Engineer: The target is a PIN family toxin component of a toxin-antitoxin system from a Chlorobiales bacterium.

Target sequence: MKNYQIVVDTNVVISGVRSKDGASALLLERIGQANFTLNISIQLFLEYEEKLHEKTNLEKDEIEKLLAFIFGHATIYESVTRRRPLLSDADDEMIAELALEAKCDAIVTYNKRHFKEIEKFGIEVLNAKECLQQIGVIT

Starting binder sequence: MSLLEKIAPVFPEFVSLILNASPEDFDEKLKELVSEYPDQFTDEETTEIRRLFKRLFQERQDRRRRR

Predicted starting complex, target first:
Amino acid sequence: MKNYQIVVDTNVVISGVRSKDGASALLLERIGQANFTLNISIQLFLEYEEKLHEKTNLEKDEIEKLLAFIFGHATIYESVTRRRPLLSDADDEMIAELALEAKCDAIVTYNKRHFKEIEKFGIEVLNAKECLQQIGVIT
Amino acid sequence: MSLLEKIAPVFPEFVSLILNASPEDFDEKLKELVSEYPDQFTDEETTEIRRLFKRLFQERQDRRRRR
């Protein structure tokens, strides 16, 4: 049986670091444990690094540990097929193209309206709580 | 067993190298790191590890230059 396949938008990672008791934090803690698989591209990994430095108070070694944890448990895509733009924002487009390449079940984001055009491809657009409900971690 | 599963015990070292090495030192330090595990990886796997992490390092340098 294939695990639930997701791509996690950077704002969910940042939220999980900044609010330890929330759904985003729980989702991050469950990477490698729950009934889902995280998919990342090289560009998304580098965006995570950049935004963790810019938007959180994590120390350099804490960012390194988090990135190593994510990288070691995710399916990595070195190249993602470039497509005609589906979305207006390049960072959102990167996430959408990855989700299509990986044939993901969902994109997990707090900017759901930015990804509305992707739903027609059978990809759900969920926040972290909805994702946790979908995979049975919470009710 | 995927290549990523085989290198998982050393990911922290590879990530630290990517985030901290200078462009001048990266290739040599990557070779040195991979050589510390001579019986763990085939020559083909070693080539793929070096390609993956060179690609990641290069993309990081490119992103930092645009900022």
């Amino acid at each position: 049986m294939k695990n639930y396949q997701i791509v996690v938008d950077t704002n969910v990672v940042i939220s999980g670091v900044r609010s330890k008791d929330g759904a985003s934090a729980l989702l991050l803690e469950r990477i490698g444990q729950a009934n889902f698989t995280l998919n990342i591209s090289i560009q998304l990994f580098l965006e995570y690094e950049e935004k963790l430095h810019e938007k959180t108070n994590l120390e350099k070694d804490e960012i390194e540990k988090l990135l190593a944890f994510i990288f070691g448990h995710a399916t990595i895509y070195e190249s993602v097929t470039r497509r005609r733009p589906l979305l207006s924002d390049a960072d959102d487009e990167m996430i959408a193209e990855l989700a299509l390449e990986a044939k993901c079940d969902a994109i997990v984001t707090y900017n759901k309206r930015h990804f509305k055009e992707i739903e027609k491809f059978g990809i759900e657009v969920l926040n972290a709580k909805e994702c946790l409900q979908q995979i049975g971690v919470i009710t | 067993m995927s290549l990523l599963e085989k290198i998982a015990p050393v990911f922290p070292e590879f990530v630290s190298l990517i985030l901290n090495a200078s462009p001048e030192d990266f290739d040599e330090k990557l070779k040195e790191l991979v050589s510390e595990y001579p019986d763990q990886f085939t020559d083909e796997e070693t080539t793929e590890i070096r390609r993956l992490f060179k690609r990641l390092f290069q993309e990081r340098q490119d992103r930092r230059r645009r900022r």

Analyst: Every structure and binding outcome we discuss is computed rather than measured.

Engineer: The first trial pairs N20D with R67K in the binder. Is it true that they would leave binding unaffected?

Analyst: No, predicted binding drops, so the starting design remains the current lead. Binder N20, in helix 2, hydrogen-bonds to target K60 and E64, while R67, on the tail, forms salt bridges with target E50 and E54. Aspartate might repel E64, but the variant cannot be placed reliably on the target, and neither mutation can be blamed alone.

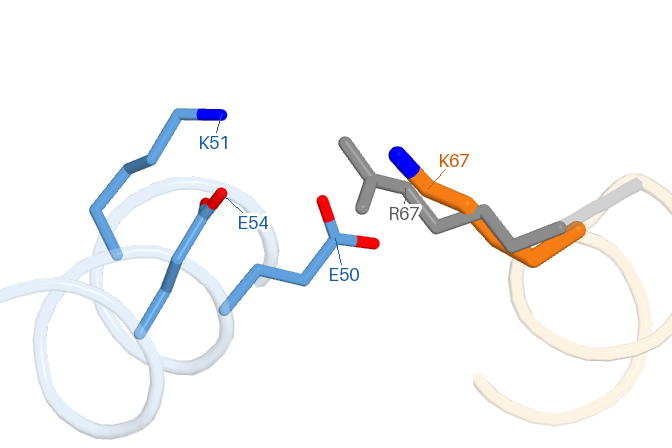
R67K is shown with the old side chain in gray, the new one in orange, and target E50, K51 and E54 in blue. Each close-up shows one of several predicted models, with close polar atoms joined by dashes; the text follows the consensus of the predictions, so the two can differ.

Engineer: Are L19F and R55K together likely to make the binder stickier?

Analyst: Yes, it is predicted to be stickier, and both enter the current lead. In helix 2, L19 rests against target E49 and E64; phenylalanine keeps those contacts and reaches the hydrophobic F45 and L67. In helix 4, K55 retains arginine's contact with target I42 and adds a salt bridge and a backbone hydrogen bond to target E78. Binder R67 loses its bridge to E54. Either mutation could account for the gain.

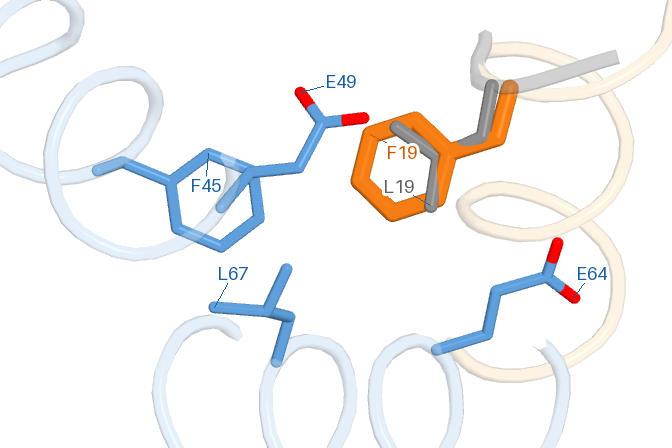
L19F is shown with target F45, E49, E64 and L67.

Engineer: Would E59P be a gain or a loss for binding?

Analyst: A large predicted loss, so it is set aside. Binder E59 lies against target I42 and hydrogen-bonds to Q43. With proline, no dependable bound arrangement emerges. Proline lacks the backbone hydrogen that a helix needs, so it probably distorts helix 4, which carries much of the interface.

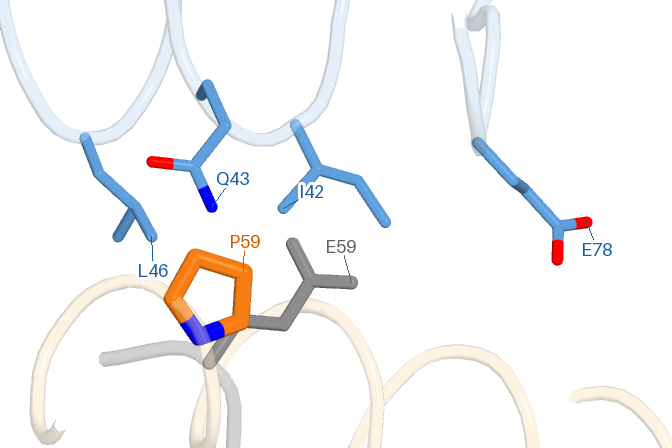
E59P is laid onto the earlier design's pose, beside target I42, Q43, L46 and E78.

Engineer: Tell me what E59I does to affinity.

Analyst: It lowers predicted affinity, and E59 stays. Isoleucine touches target I42 and L46 but cannot hydrogen-bond to Q43, and binder K55 loses its bond to the target's E78 backbone. A side chain that branches next to the backbone may sit poorly at this point in the helix.

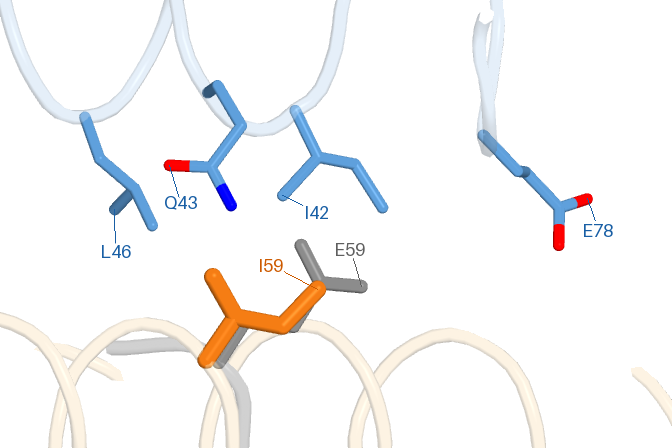
E59I is shown with target I42, Q43, L46 and E78.

Engineer: Explain how V15I changes binding.

Analyst: It boosts modelled binding and joins the current lead. Valine in helix 2 contacts target A68, and isoleucine, one carbon larger, also reaches target F45. Better filling of this hydrophobic patch seems to outweigh the loss of the salt bridge between binder K55 and target E78.

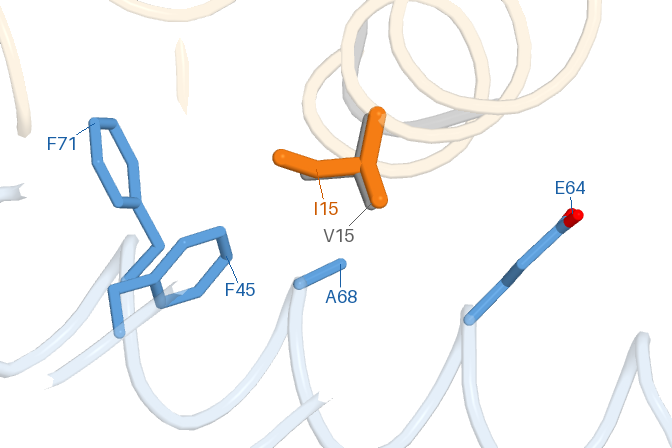
V15I is shown with target F45, E64, A68 and F71.

Engineer: Is it true that R51N with R60K would leave binding unaffected?

Analyst: No, computed binding drops sharply, so both helix 4 arginines stay. Binder R51 forms a salt bridge with target E78, whereas asparagine makes no lasting contact. Binder R60 lies against target L46 and bridges to E49, whereas the shorter lysine keeps only L46. Other contacts shift too. The lost charge pairs are a plausible cause, though this trial cannot separate them.

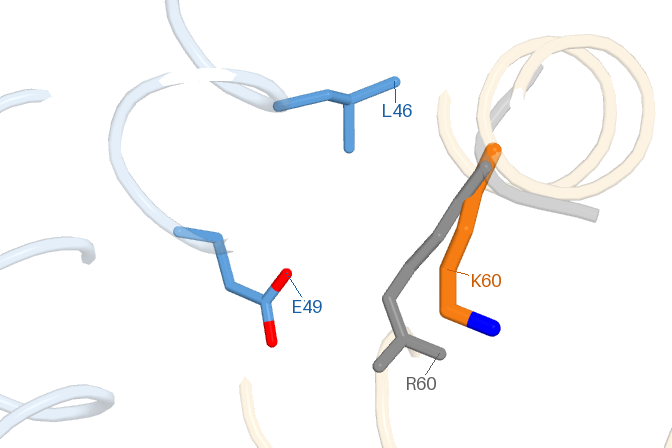
R60K is shown with target L46 and E49.

Engineer: Is F11K with E59D likely to make the binder stickier?

Analyst: No, predicted binding is about the same, and neither is kept. F11, in helix 2, covers target F71 and G72, while lysine only grazes A68. D59 keeps the contact with target I42 but loses the hydrogen bond to Q43. The contacts do not explain why these losses cost so little.

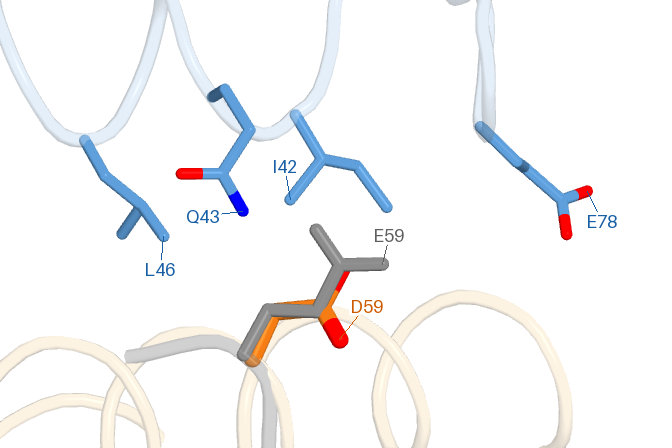
E59D is shown with target I42, Q43, L46 and E78.

Engineer: Would R67Q be a gain or a loss?

Analyst: A predicted loss, so R67 stays. In the current lead this arginine has no stable partner, while glutamine hydrogen-bonds to target E50. Elsewhere, binder F19 loses its packing against target F45, and binder R63 against target Q43. Those shifts, or less positive charge near an acidic surface, may matter, since the local contact does not explain the result.

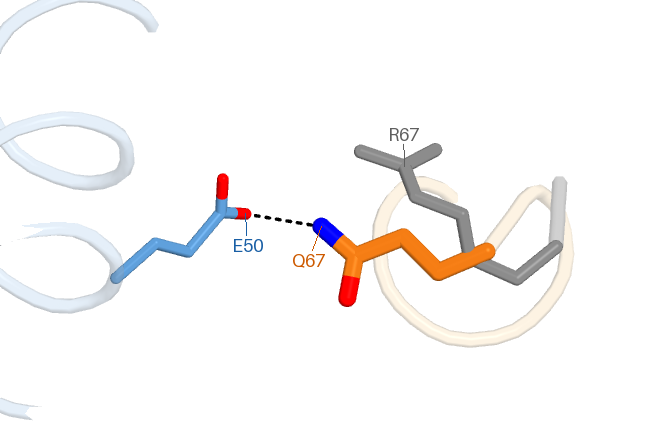
R67Q is shown with target E50.

Engineer: Tell me what E59N does to affinity.

Analyst: It leaves computed affinity essentially unchanged, and the current lead stands. Asparagine preserves both the contact with target I42 and the hydrogen bond to Q43, and binder K55 regains its bridge to target E78. The negative charge at position 59 appears dispensable.

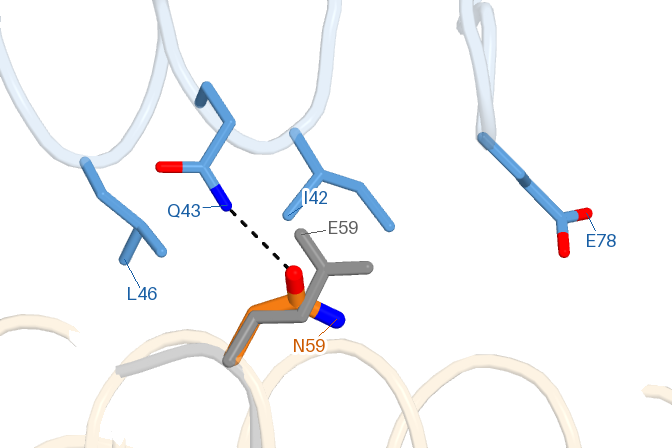
E59N is shown with target I42, Q43, L46 and E78.

Engineer: Explain briefly how F11M changes binding.

Analyst: It boosts predicted binding greatly and becomes part of the current lead. Methionine keeps phenylalanine's contacts with target F71 and G72 and adds A68. Binder A8 also settles against target G72, and binder R67 against target E50. A flexible hydrophobic chain may follow this surface better than a rigid ring, letting its neighbours fit more closely.

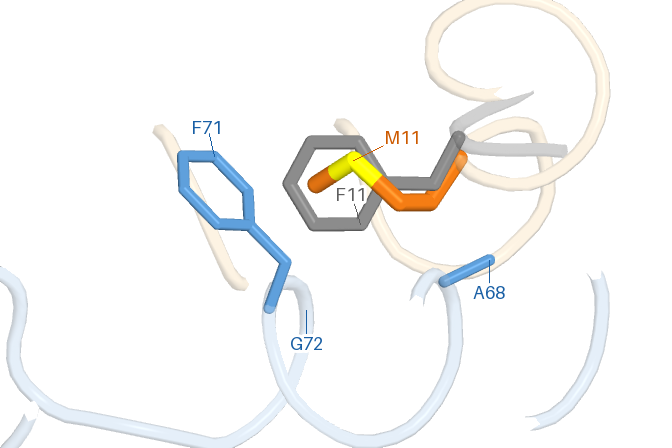
F11M is shown with target A68, F71 and G72.

Engineer: Is it true that F19H would leave binding unaffected?

Analyst: No, binding is expected to fall steeply, so F19 stays. Histidine hydrogen-bonds to target E49 and E64 but gives up phenylalanine's contacts with F45 and L67. Binder A8 and M11 also lose target G72, and binder I15 loses target F71. New polar bonds apparently cannot replace that hydrophobic packing.

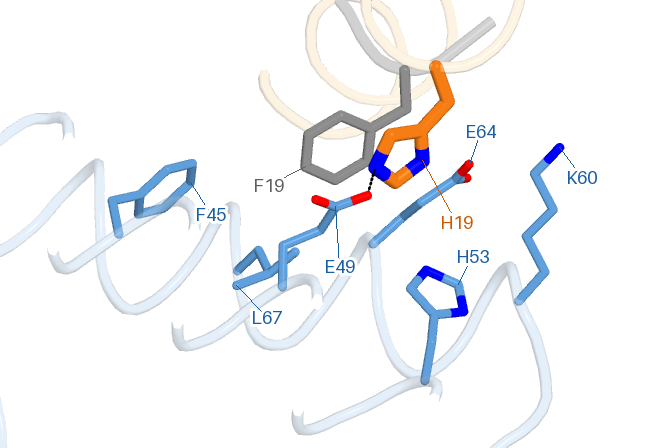
F19H is shown with target F45, E49, H53, K60, E64 and L67.

Engineer: Is R63Q likely to make the binder stickier?

Analyst: No, it is predicted to be less sticky, and the mutation is dropped. R63, in helix 4, hydrogen-bonds to target Q43, lies along L46 and forms a salt bridge with E50. The shorter, neutral glutamine only brushes L46, E47 and E50. Binder K55 gains bonds to target E78, but these seem insufficient to compensate.

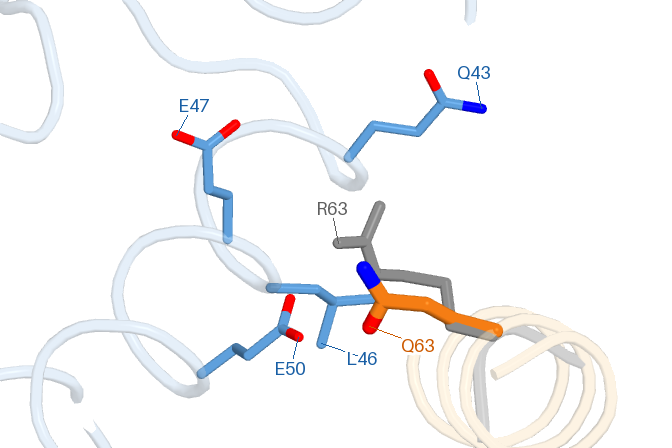
R63Q is shown with target Q43, L46, E47 and E50.

Engineer: Would E59A be a gain or a loss?

Analyst: Neither, by the prediction, so the current lead is unchanged. Alanine loses the hydrogen bond to target Q43 and only skims I42, Q43 and L46. Meanwhile binder L4 gains target F71, and binder K55 bridges to target E78. Alanine suits helices, which suggests that backbone shape matters more here than glutamate's contacts.

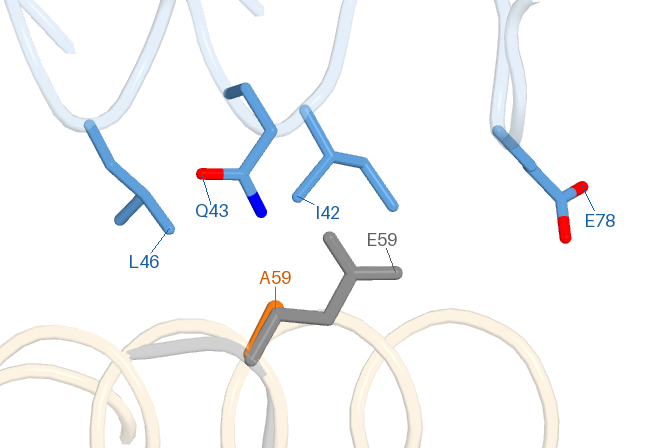
E59A is shown with target I42, Q43, L46 and E78.

Engineer: Tell me what R63L does to affinity.

Analyst: It lowers modelled affinity a great deal and is not kept. Leucine still touches target L46 but cannot reproduce arginine's bonds to Q43 and E50. Binder E59 loses its hydrogen bond to Q43 as well. Hydrophobic contact alone looks inadequate between these polar target residues.

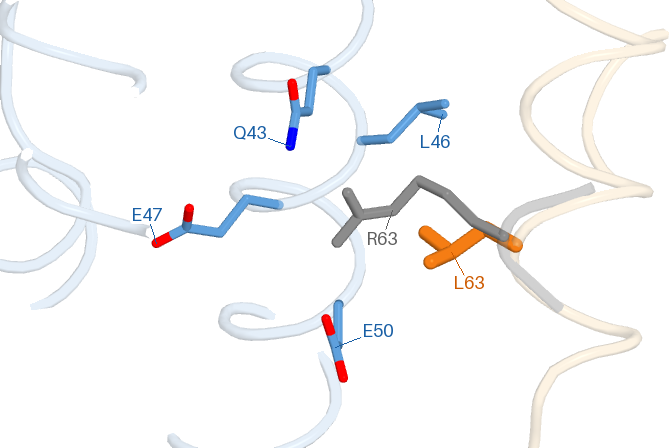
R63L is shown with target Q43, L46, E47 and E50.

Engineer: Explain how R63T changes binding.

Analyst: It severely erodes predicted binding, so R63 stays. Threonine scarcely reaches target L46 and makes neither of arginine's polar bonds, and binder E59 again loses its bond to target Q43. Its hydroxyl probably sits too near the backbone to reach a partner.

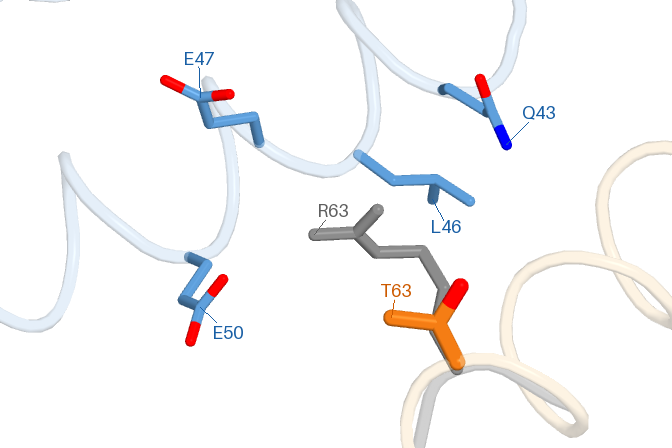
R63T is shown with target Q43, L46, E47 and E50.

Engineer: Is it true that R63Y would leave binding unaffected?

Analyst: Yes, predicted binding is essentially unaffected, and the current lead keeps arginine. Tyrosine lies against target L46 and E50, replacing the salt bridge to E50 with a hydrogen bond, while binder R66 picks up target Q43. Other contacts shift too, but a long side chain with a polar tip seems able to stand in for arginine without its charge.

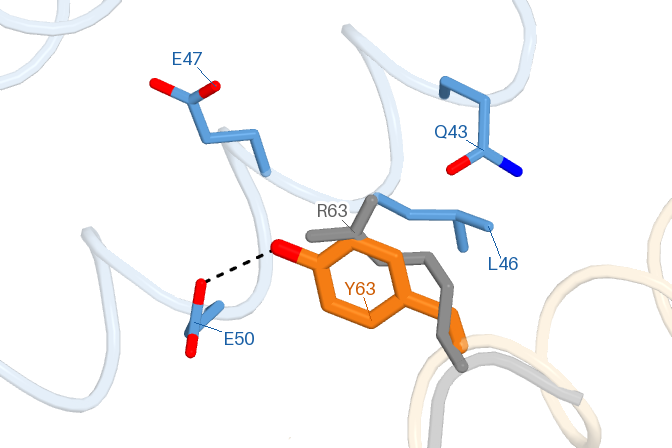
R63Y is shown with target Q43, L46, E47 and E50.

Engineer: Is F19E likely to make the binder stickier?

Analyst: No, it is computed to be far less sticky, and F19 stays. Glutamate loses the ring's contacts with target F45 and L67 and puts a negative charge beside E49 and E64. As with histidine, binder A8, M11 and I15 also lose contacts. Repulsion probably compounds the missing hydrophobic packing.

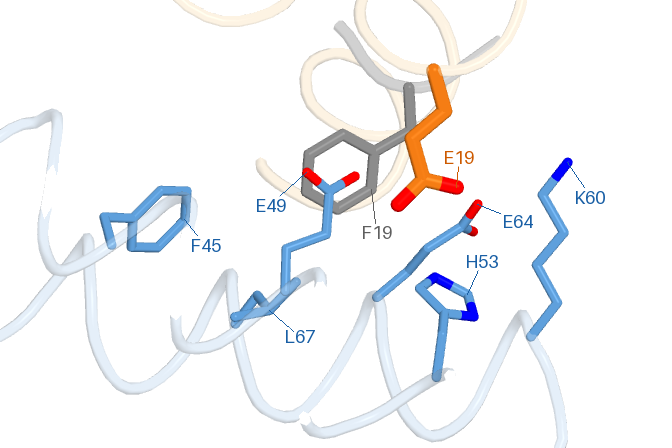
F19E is shown with target F45, E49, H53, K60, E64 and L67.

Engineer: Would R66L be a gain or a loss?

Analyst: Neither is predicted, and it is not carried forward. R66, at the end of helix 4, has only a glancing contact with target Q43, and leucine finds no consistent partner. There seems to be little to lose at this edge of the interface.

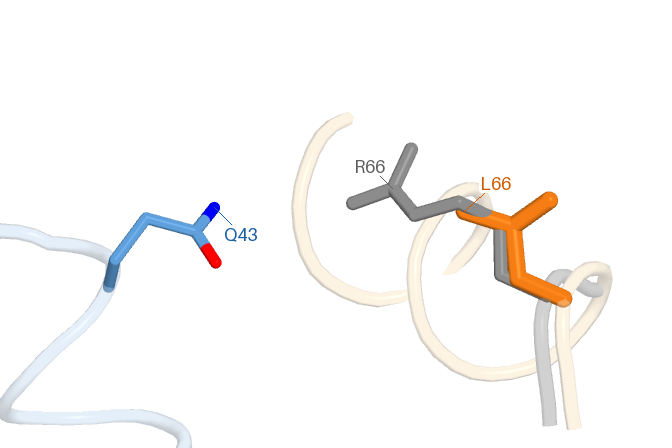
R66L is shown with target Q43.

Engineer: Tell me what R63M does to affinity.

Analyst: It lowers expected affinity, so R63 remains. Methionine keeps the contact with target L46 but loses the bonds to Q43 and E50, and binder A8 and M11 slip off target G72. It may mimic arginine's long stem, but it lacks the hydrogen-bonding tip.

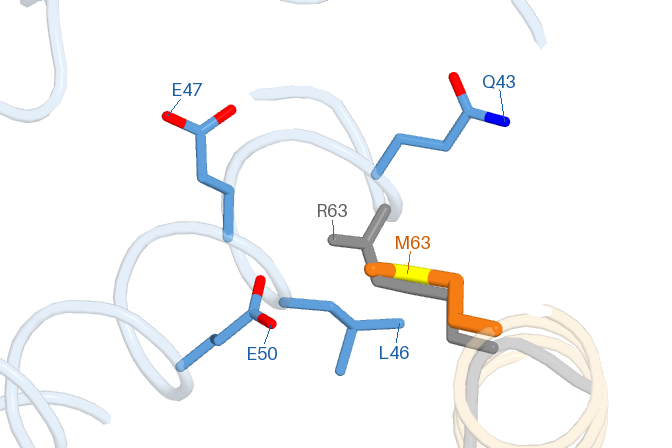
R63M is shown with target Q43, L46, E47 and E50.

Engineer: Which design is the best overall?

Analyst: The one carrying F11M, V15I, L19F and R55K, which is predicted to bind far better than the start, with a confidently modelled interface.

Final binder sequence: MSLLEKIAPVMPEFISLIFNASPEDFDEKLKELVSEYPDQFTDEETTEIRRLFKKLFQERQDRRRRR

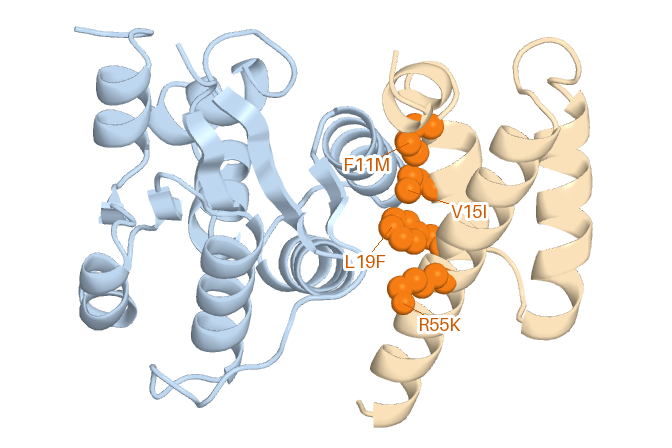
The whole final complex is shown with the target in pale blue, the binder in pale orange, and side chains that differ from the start as orange spheres.

Engineer: What does this target want from a binder?

Analyst: The predictions favor close hydrophobic packing over target F45, L67, A68, F71 and G72. Binder helix 2 supplies it through a flexible methionine at 11, isoleucine at 15 and phenylalanine at 19. Binder L52, F53 and L56 also meet target F71, though no trial changes them.

Around that patch, they favor long side chains that reach the target's glutamates: binder R51 to E78, R60 to E49, and R63 and R67 to E50. At 63, tyrosine does about as well as arginine. The evidence for binder N20, R51, K55 and R60 comes only from paired mutations. Binder position 59 tolerates alanine or asparagine, and 66 tolerates leucine.

The predictions disfavor histidine or glutamate at binder position 19, shorter or nonpolar replacements at 63, glutamine at 67, and isoleucine or especially proline at 59.